Researcher: What surface does this minibinder cover on its target, a putative endonuclease from Neisseriaceae?

The target sequence is: MLAAEQLALFSLPAPESGGSWSVYLILCDNQSLYCGISNRPEARFAAHLSGKGARYTRIRKPLSMRLVYHELSHEHALRAEIRIKQLTAAQKQQLWQLLPNFQTA

The 86-residue starting binder is: SKRKEKQLKTLKEDVEEIADEAYYEEGFPLELILYYKDYILSTGKEQMRIMEEDNGRPLTDEDMQAIKNSLYDHFQGLLEEYLAEQ

Predicted starting complex, target first:
Amino acid sequence: MLAAEQLALFSLPAPESGGSWSVYLILCDNQSLYCGISNRPEARFAAHLSGKGARYTRIRKPLSMRLVYHELSHEHALRAEIRIKQLTAAQKQQLWQLLPNFQTA
Amino acid sequence: SKRKEKQLKTLKEDVEEIADEAYYEEGFPLELILYYKDYILSTGKEQMRIMEEDNGRPLTDEDMQAIKNSLYDHFQGLLEEYLAEQ
């Protein structure tokens, strides 16, 4: 997980432990980054890979996932997600580059 | 306030729209849709509170649209998890 000063470069809050929620980014095959939250990030990523879902959101093929935060309360995860979704595409790419790969273990 | 009441009505209508799409177009079980609908409505109300707090101003129509888009994402993730566990 990133240090508070690294998160501050993107105007993101310092990590504060308080629950089981993670905030993640998914890199898709069109190089776009999708942000979401989950209290079961591995199951959530597997679900994204399945390609099933609402026809409204035909997301490009997901390639990998990285966590921005983990162990947050639901409220803190929602707040972080809101702020990450306000980042520009360039800022999300810069943030992505700093994150460890979720599935290397 | 009358603005807040209208925004809550808009939120409820948006949640109904999201749930209707899941039911009619994707065929999810009704009991699952109703369960997730309650969660999504609660999440939307919390997002309204958080955004007003953080922005220090009343929500705009653009803020309400961002909340609606986020609720689609949330509902999508929950439904996809259900499908992956079948």

Modeller: It covers a largely helical surface rich in basic residues. Binder helix 2 lies over the target's hydrophobic Leu78 and Ile82, which are bordered by Glu75, Arg79 and Arg83. Binder helix 3 reaches across the target's strand residues Tyr34 and Ile37 toward Arg40, Arg44 and Lys52. All the structures and outcomes we discuss are computed, not measured.

Researcher: What does changing binder Ser70 to Thr do?

Modeller: Ser70, on helix 3, only grazes the target's Glu81 and Lys85. The mutant ranks far worse than the start, which remains the working design. It has no reliable predicted placement, so contacts cannot explain the cost of one extra methyl group.

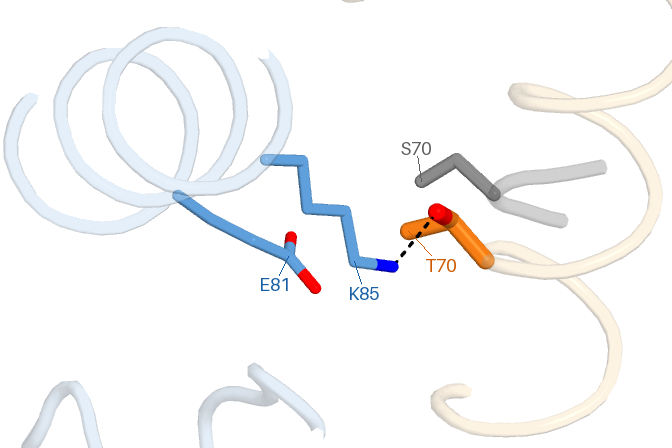
Binder Ser70 to Thr near target Glu81 and Lys85, with the old side chain gray, the new one orange and target residues blue. The close-ups each come from a single predicted structure, whose polar contacts are dashed; the text goes by what most predictions agree on, which may be fewer bonds.

Researcher: And binder Glu53 to Asp?

Modeller: Glu53, on helix 2, forms a salt bridge with target Arg79 and lies near the like-charged target Glu75. The modelled interaction gets much weaker, and the binding position becomes uncertain. Aspartate keeps the charge but may be too short to reach the arginine well.

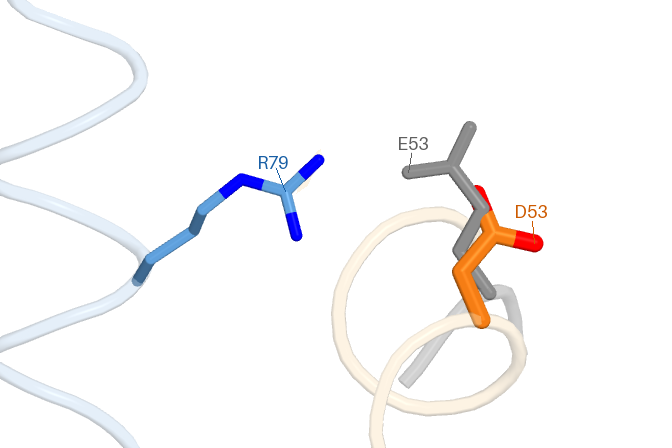
Binder Glu53 to Asp, with target Arg79.

Researcher: What about binder Tyr72 to Phe?

Modeller: This helix 3 tyrosine has no consistent target contact. The mutant ranks about level with the working design, so tyrosine stays. Phenylalanine just brushes target Tyr56, and the missing hydroxyl seems to matter little here.

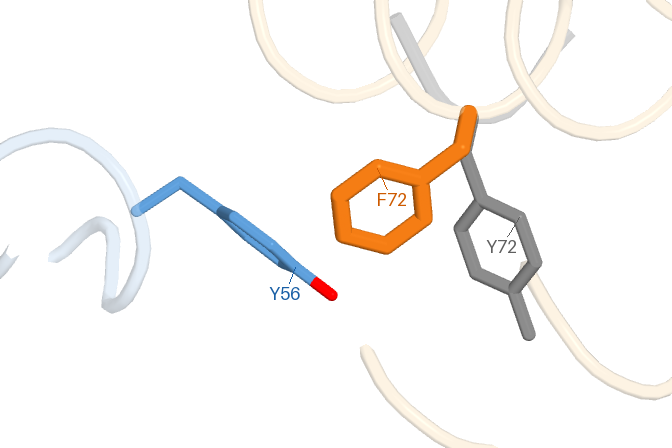
Binder Tyr72 to Phe beside target Tyr56.

Researcher: How does binder Met51 to Ile fare?

Modeller: Met51, on helix 2, rests against target Ile82. The predicted effect is negative, with no dependable arrangement of the complex. Both side chains are hydrophobic, but branched isoleucine may fit less easily than flexible methionine.

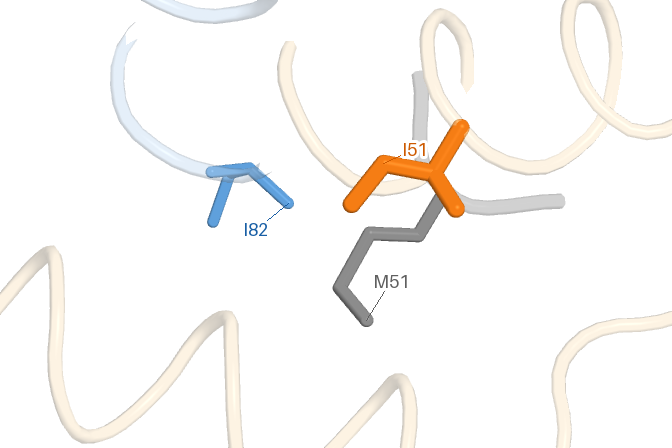
Binder Met51 to Ile, with target Ile82.

Researcher: What happens with binder Tyr39 to Phe?

Modeller: Tyr39, on helix 2, lies against target His74 and hydrogen bonds to it. The mutant scores above the start and becomes the working design. Phe39 contacts both target His74 and Trp21, suggesting that a plain ring suits this aromatic patch. Elsewhere, binder Glu26 gains a salt bridge to target Arg58, while binder His74 meets target Trp21 and loses its hydrogen bond to target Glu81.

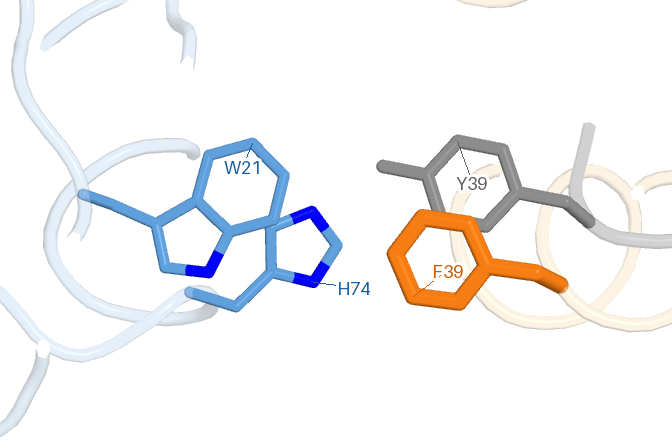
Binder Tyr39 to Phe, with target Trp21 and His74.

Researcher: And changing the binder's own Glu81 to Asn?

Modeller: From helix 3, Glu81 hydrogen bonds to target Ser38, touches target Ala43 and Arg44, and forms a salt bridge with that arginine. The mutant ranks worse. Asn81 only skims this region, probably because it is shorter and lacks the complementary charge.

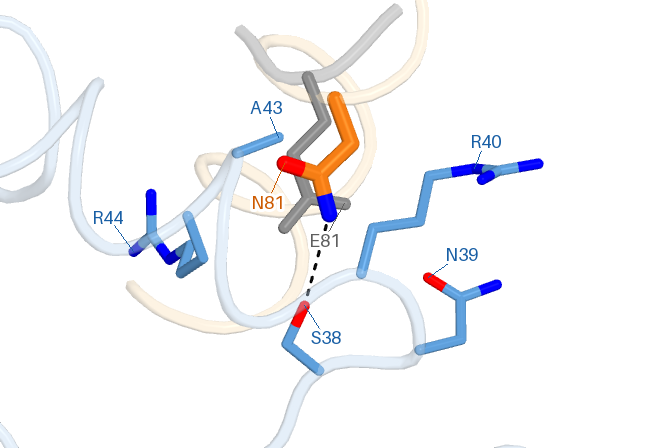
Binder Glu81 to Asn near target Ser38, Ala43 and Arg44.

Researcher: Suppose the binder takes Phe39 to Ser, His74 to Asp and Gly77 to Gln together?

Modeller: Phe39 sits against target Trp21 and His74. On helix 3, binder His74 contacts target Trp21 and Ile37, and Gly77 lightly touches target Arg44 and Gly53. By the model, this mutant is far less likely to bind. No clear placement emerges. Losing two rings or crowding the glycine site could be responsible, but the effects cannot be separated.

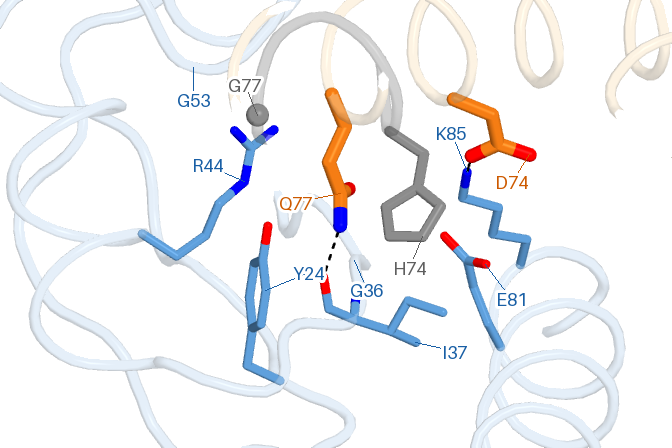
Binder His74 to Asp and Gly77 to Gln, with target residues including Ile37, Arg44 and Gly53.

Researcher: What about binder Glu81 to Phe?

Modeller: This removes the glutamate that meets target Ser38, Ala43 and Arg44. The modelled interaction gets weaker. Phe81 leans on target Arg40 instead, and new hydrogen bonds elsewhere do not compensate. Together with the asparagine result, this suggests that the basic patch prefers an acid.

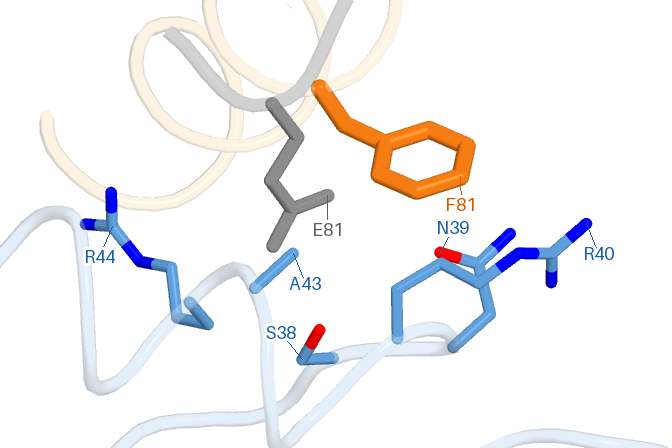
Binder Glu81 to Phe near target Ser38, Arg40 and Arg44.

Researcher: And binder Phe39 to Arg?

Modeller: The phenyl ring lies against target Trp21 and His74. The mutant scores far below the working design. Arg39 makes only glancing contact with target Trp21 and Asn39, so a flexible, charged chain appears to be a poor substitute for the ring.

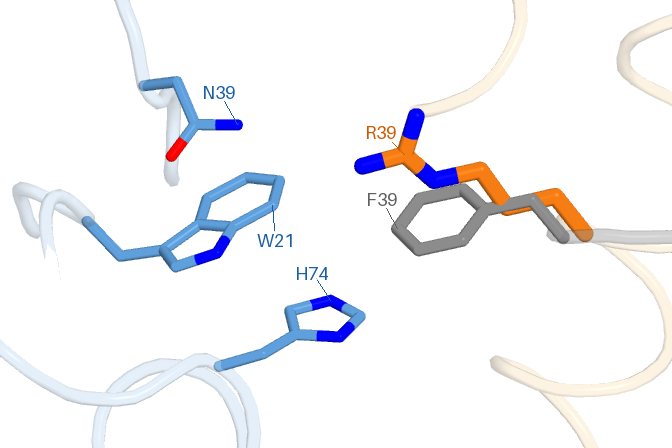
Binder Phe39 to Arg, with target Trp21, Asn39 and His74.

Researcher: What does binder Arg49 to Trp do?

Modeller: Arg49, on helix 2, forms a salt bridge with target Glu75, although the positive target Arg79 is close. The predicted effect is strongly negative, and the binder cannot be placed with confidence. Lost charge pairing is a plausible cause, perhaps compounded by bulk.

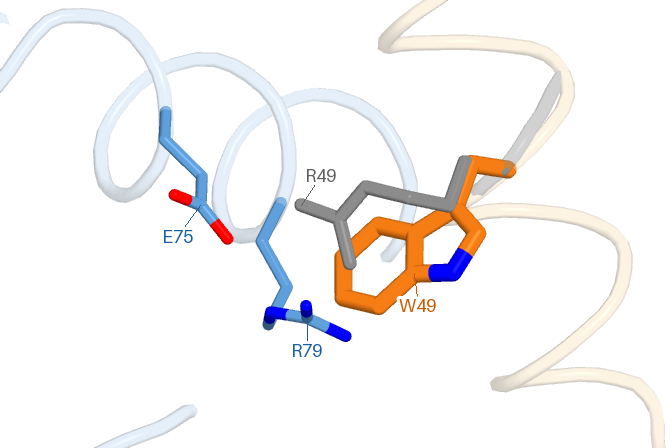
Binder Arg49 to Trp, overlaid on the working design's pose, with target Glu75 and Arg79.

Researcher: How about binder Gln47 to Asp, Asp73 to Asn and Leu78 to Asp?

Modeller: Gln47, on helix 2, covers target Leu78 and Ile82. On helix 3, Asp73 hydrogen bonds to target Tyr34 and touches target Ala54, while binder Leu78 grazes target Arg44. The mutant ranks far worse and has no trustworthy bound structure. Putting a charge against hydrophobic residues may be costly, though any of these edits could contribute.

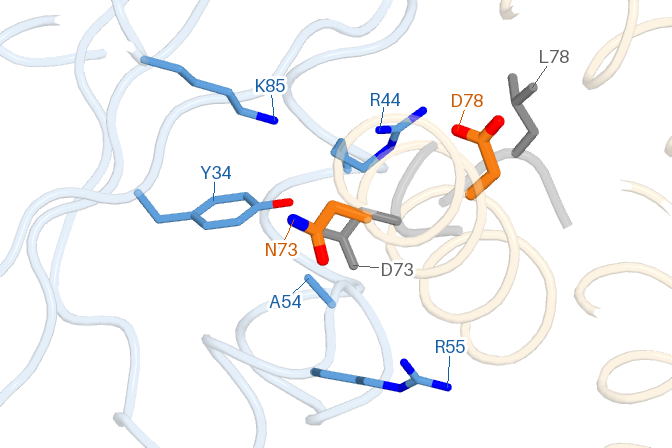
Binder Asp73 to Asn and Leu78 to Asp, overlaid on the working design's pose, near target Tyr34, Arg44 and Ala54.

Researcher: What does binder Ser70 to Thr do with Phe39 present?

Modeller: Ser70 still sits at the fringe of target Glu81 and Lys85. This time the modelled interaction gets much stronger, and the mutant becomes the working design. Thr70 presses against target Lys85. Binder His74 regains its hydrogen bond to target Glu81, and binder Asp73 and Gln76 bond to the target backbone at Arg55 and Lys52, respectively, although some helix 2 packing is lost.

The added methyl may help seat helix 3. Since the same edit ranks far worse alongside binder Tyr39, its predicted value depends on the rest of the interface.

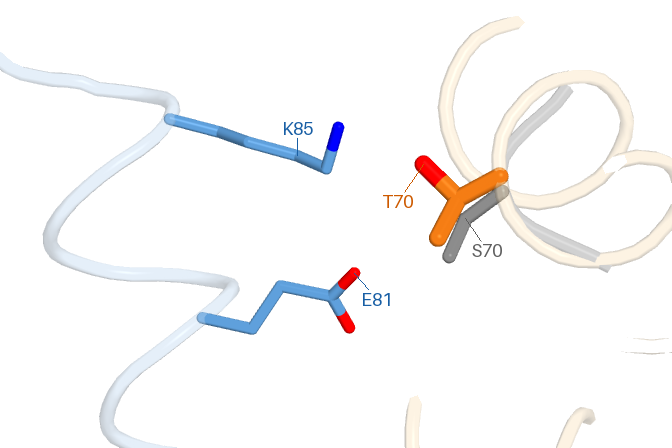
Binder Ser70 to Thr, with target Glu81 and Lys85.

Researcher: And binder Glu21 to Gln, Asp54 to Tyr and Thr70 to Trp?

Modeller: Glu21, on helix 1, pairs with target Arg55. Asp54, on helix 2, pairs with target Arg79 and Arg83, and Thr70 touches target Lys85. The mutant scores far below the working design. Gln21 has no lasting contact, Tyr54 meets target Ile82, Arg83 and Gln86, and Trp70 reaches target Ile37, Leu78 and Glu81. The new packing may fail to repay the lost salt bridges, but no single edit can be blamed.

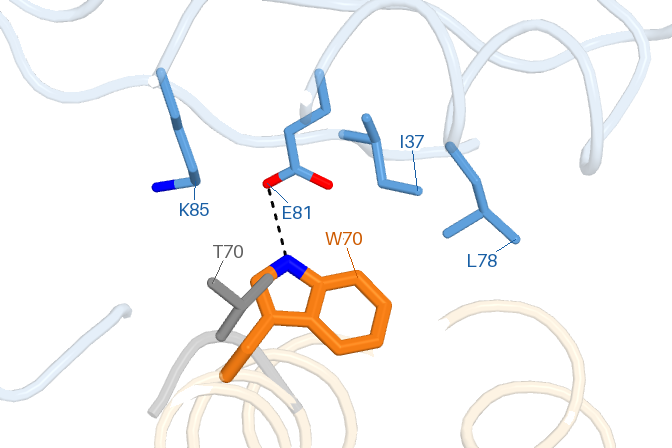
Binder Thr70 to Trp among target Ile37, Leu78, Glu81 and Lys85.

Researcher: What about binder Glu46 to Thr, Gln47 to Met and Leu79 to Asn?

Modeller: On helix 2, Glu46 touches target Leu78 near the like-charged target Glu75, and Gln47 now rests only on target Ile82. Leu79, on helix 3, has no regular target partner. The predicted effect is positive, and all three edits enter the working design.

Thr46 keeps the contact with target Leu78, Met47 spans target Leu78 and Ile82, and binder Met51 returns to that isoleucine. Asn79 has no regular partner either. Less repulsion and better hydrophobic coverage are plausible reasons, though the credit belongs to the set.

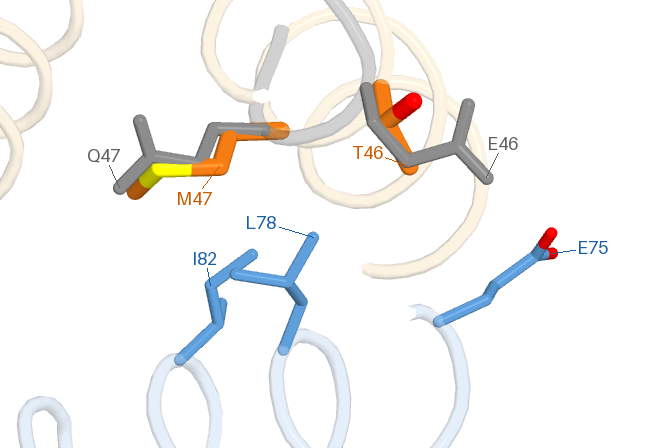
Binder Gln47 to Met and Glu46 to Thr, with target Glu75, Leu78 and Ile82.

Researcher: How does binder Arg49 to Lys fare?

Modeller: Arg49 still pairs with target Glu75, close to target Arg79. The modelled interaction is essentially unchanged, so arginine stays. Lysine preserves the salt bridge, suggesting that either positive side chain serves.

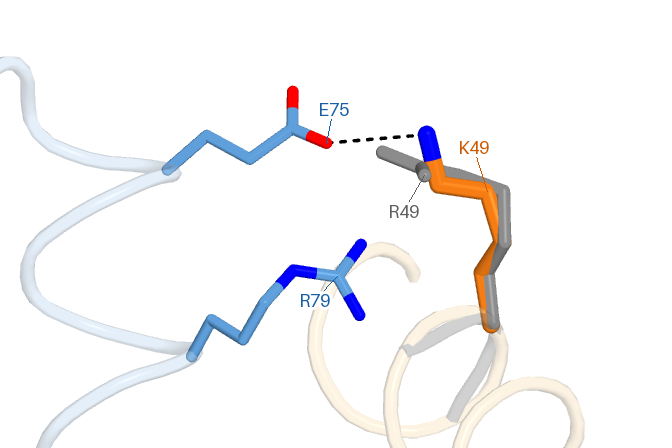
Binder Arg49 to Lys beside target Glu75 and Arg79.

Researcher: And binder Ile50 to Glu, Met51 to Gln and Tyr72 to Glu?

Modeller: Ile50 nestles among target Leu78, Arg79 and Ile82, Met51 touches target Ile82, and Tyr72 now lies along target Arg55. The model makes this mutant much less likely to bind and leaves its placement unresolved. Polar replacements over the hydrophobic patch probably hurt, although their effect is not isolated from the loss of the tyrosine.

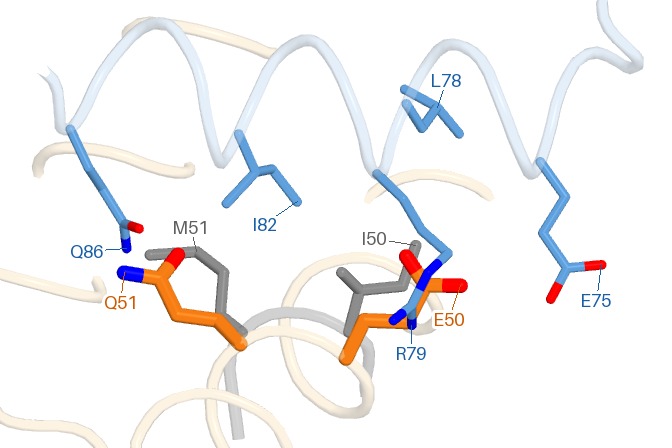
Binder Ile50 to Glu and Met51 to Gln near target Leu78, Arg79 and Ile82.

Researcher: What happens with binder Arg49 to Glu?

Modeller: This reverses the charge that pairs with target Glu75. The mutant ranks far worse. Glu49 finds no stable contact, even with target Arg79 nearby. Along with the lysine and tryptophan mutants, this points to a need for positive charge here.

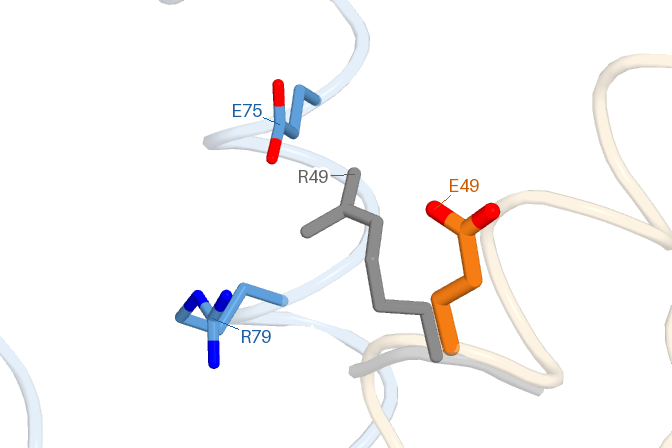
Binder Arg49 to Glu, with target Glu75 and Arg79.

Researcher: What about binder Glu21 to Met, Tyr72 to Phe and Glu80 to Lys?

Modeller: Glu21 forms a salt bridge with target Arg55, Tyr72 rests on the same arginine, and Glu80, on helix 3, contacts target Lys52. The predicted effect is strongly negative. Met21 and Phe72 hold no steady contacts, and Lys80 scarcely reaches target Lys52. Removing acids and adding a positive charge beside basic residues may explain it, though the individual contributions are unknown.

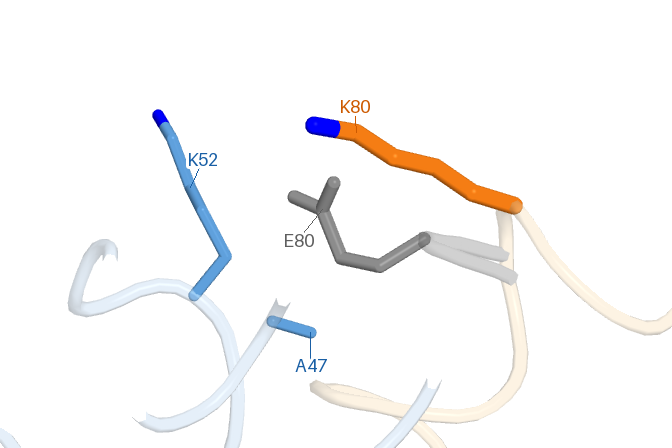
Binder Glu80 to Lys, with target Ala47 and Lys52.

Researcher: Which design ranks best overall?

Modeller: It is the working design carrying Tyr39 to Phe, Glu46 to Thr, Gln47 to Met, Ser70 to Thr and Leu79 to Asn. It ranks far better than the start, and its interface is predicted with confidence.

Its sequence is: SKRKEKQLKTLKEDVEEIADEAYYEEGFPLELILYYKDFILSTGKTMMRIMEEDNGRPLTDEDMQAIKNTLYDHFQGLNEEYLAEQ

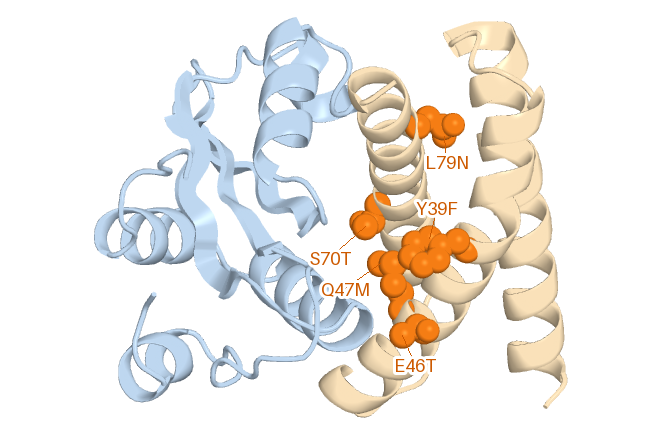
The whole final complex, with the target pale blue, the binder pale orange and side chains that differ from the start as orange spheres.

Researcher: What does this target want from a binder?

Modeller: The predictions favor hydrophobic coverage surrounded by matching charges. On binder helix 2, that means Phe39 against target Trp21 and His74, and the uncharged Thr43, Thr46, Met47, Ile50 and Met51 over target Leu78 and Ile82. Beside them, arginine or lysine at binder position 49 complements target Glu75, while binder Glu53 and Asp54 face the target's Arg79 and Arg83 pair.

On helix 3, the predictions favor Thr70, provided Phe39 is present, and Glu81 facing target Ser38 and Arg44. The best design also hydrogen bonds through binder Asp73, His74 and Gln76, and sets binder Glu21, Glu26 and Glu85 against target Arg55, Arg58 and Arg40, though no mutant isolates those contacts.

In the binder, the predictions argue against replacing the ring at 39 with arginine, removing the charge at 49 or 81, shortening Glu53 or putting isoleucine at 51. Less directly, the combined edits warn against placing acids over the hydrophobic patch or stripping them from beside the target's basic residues.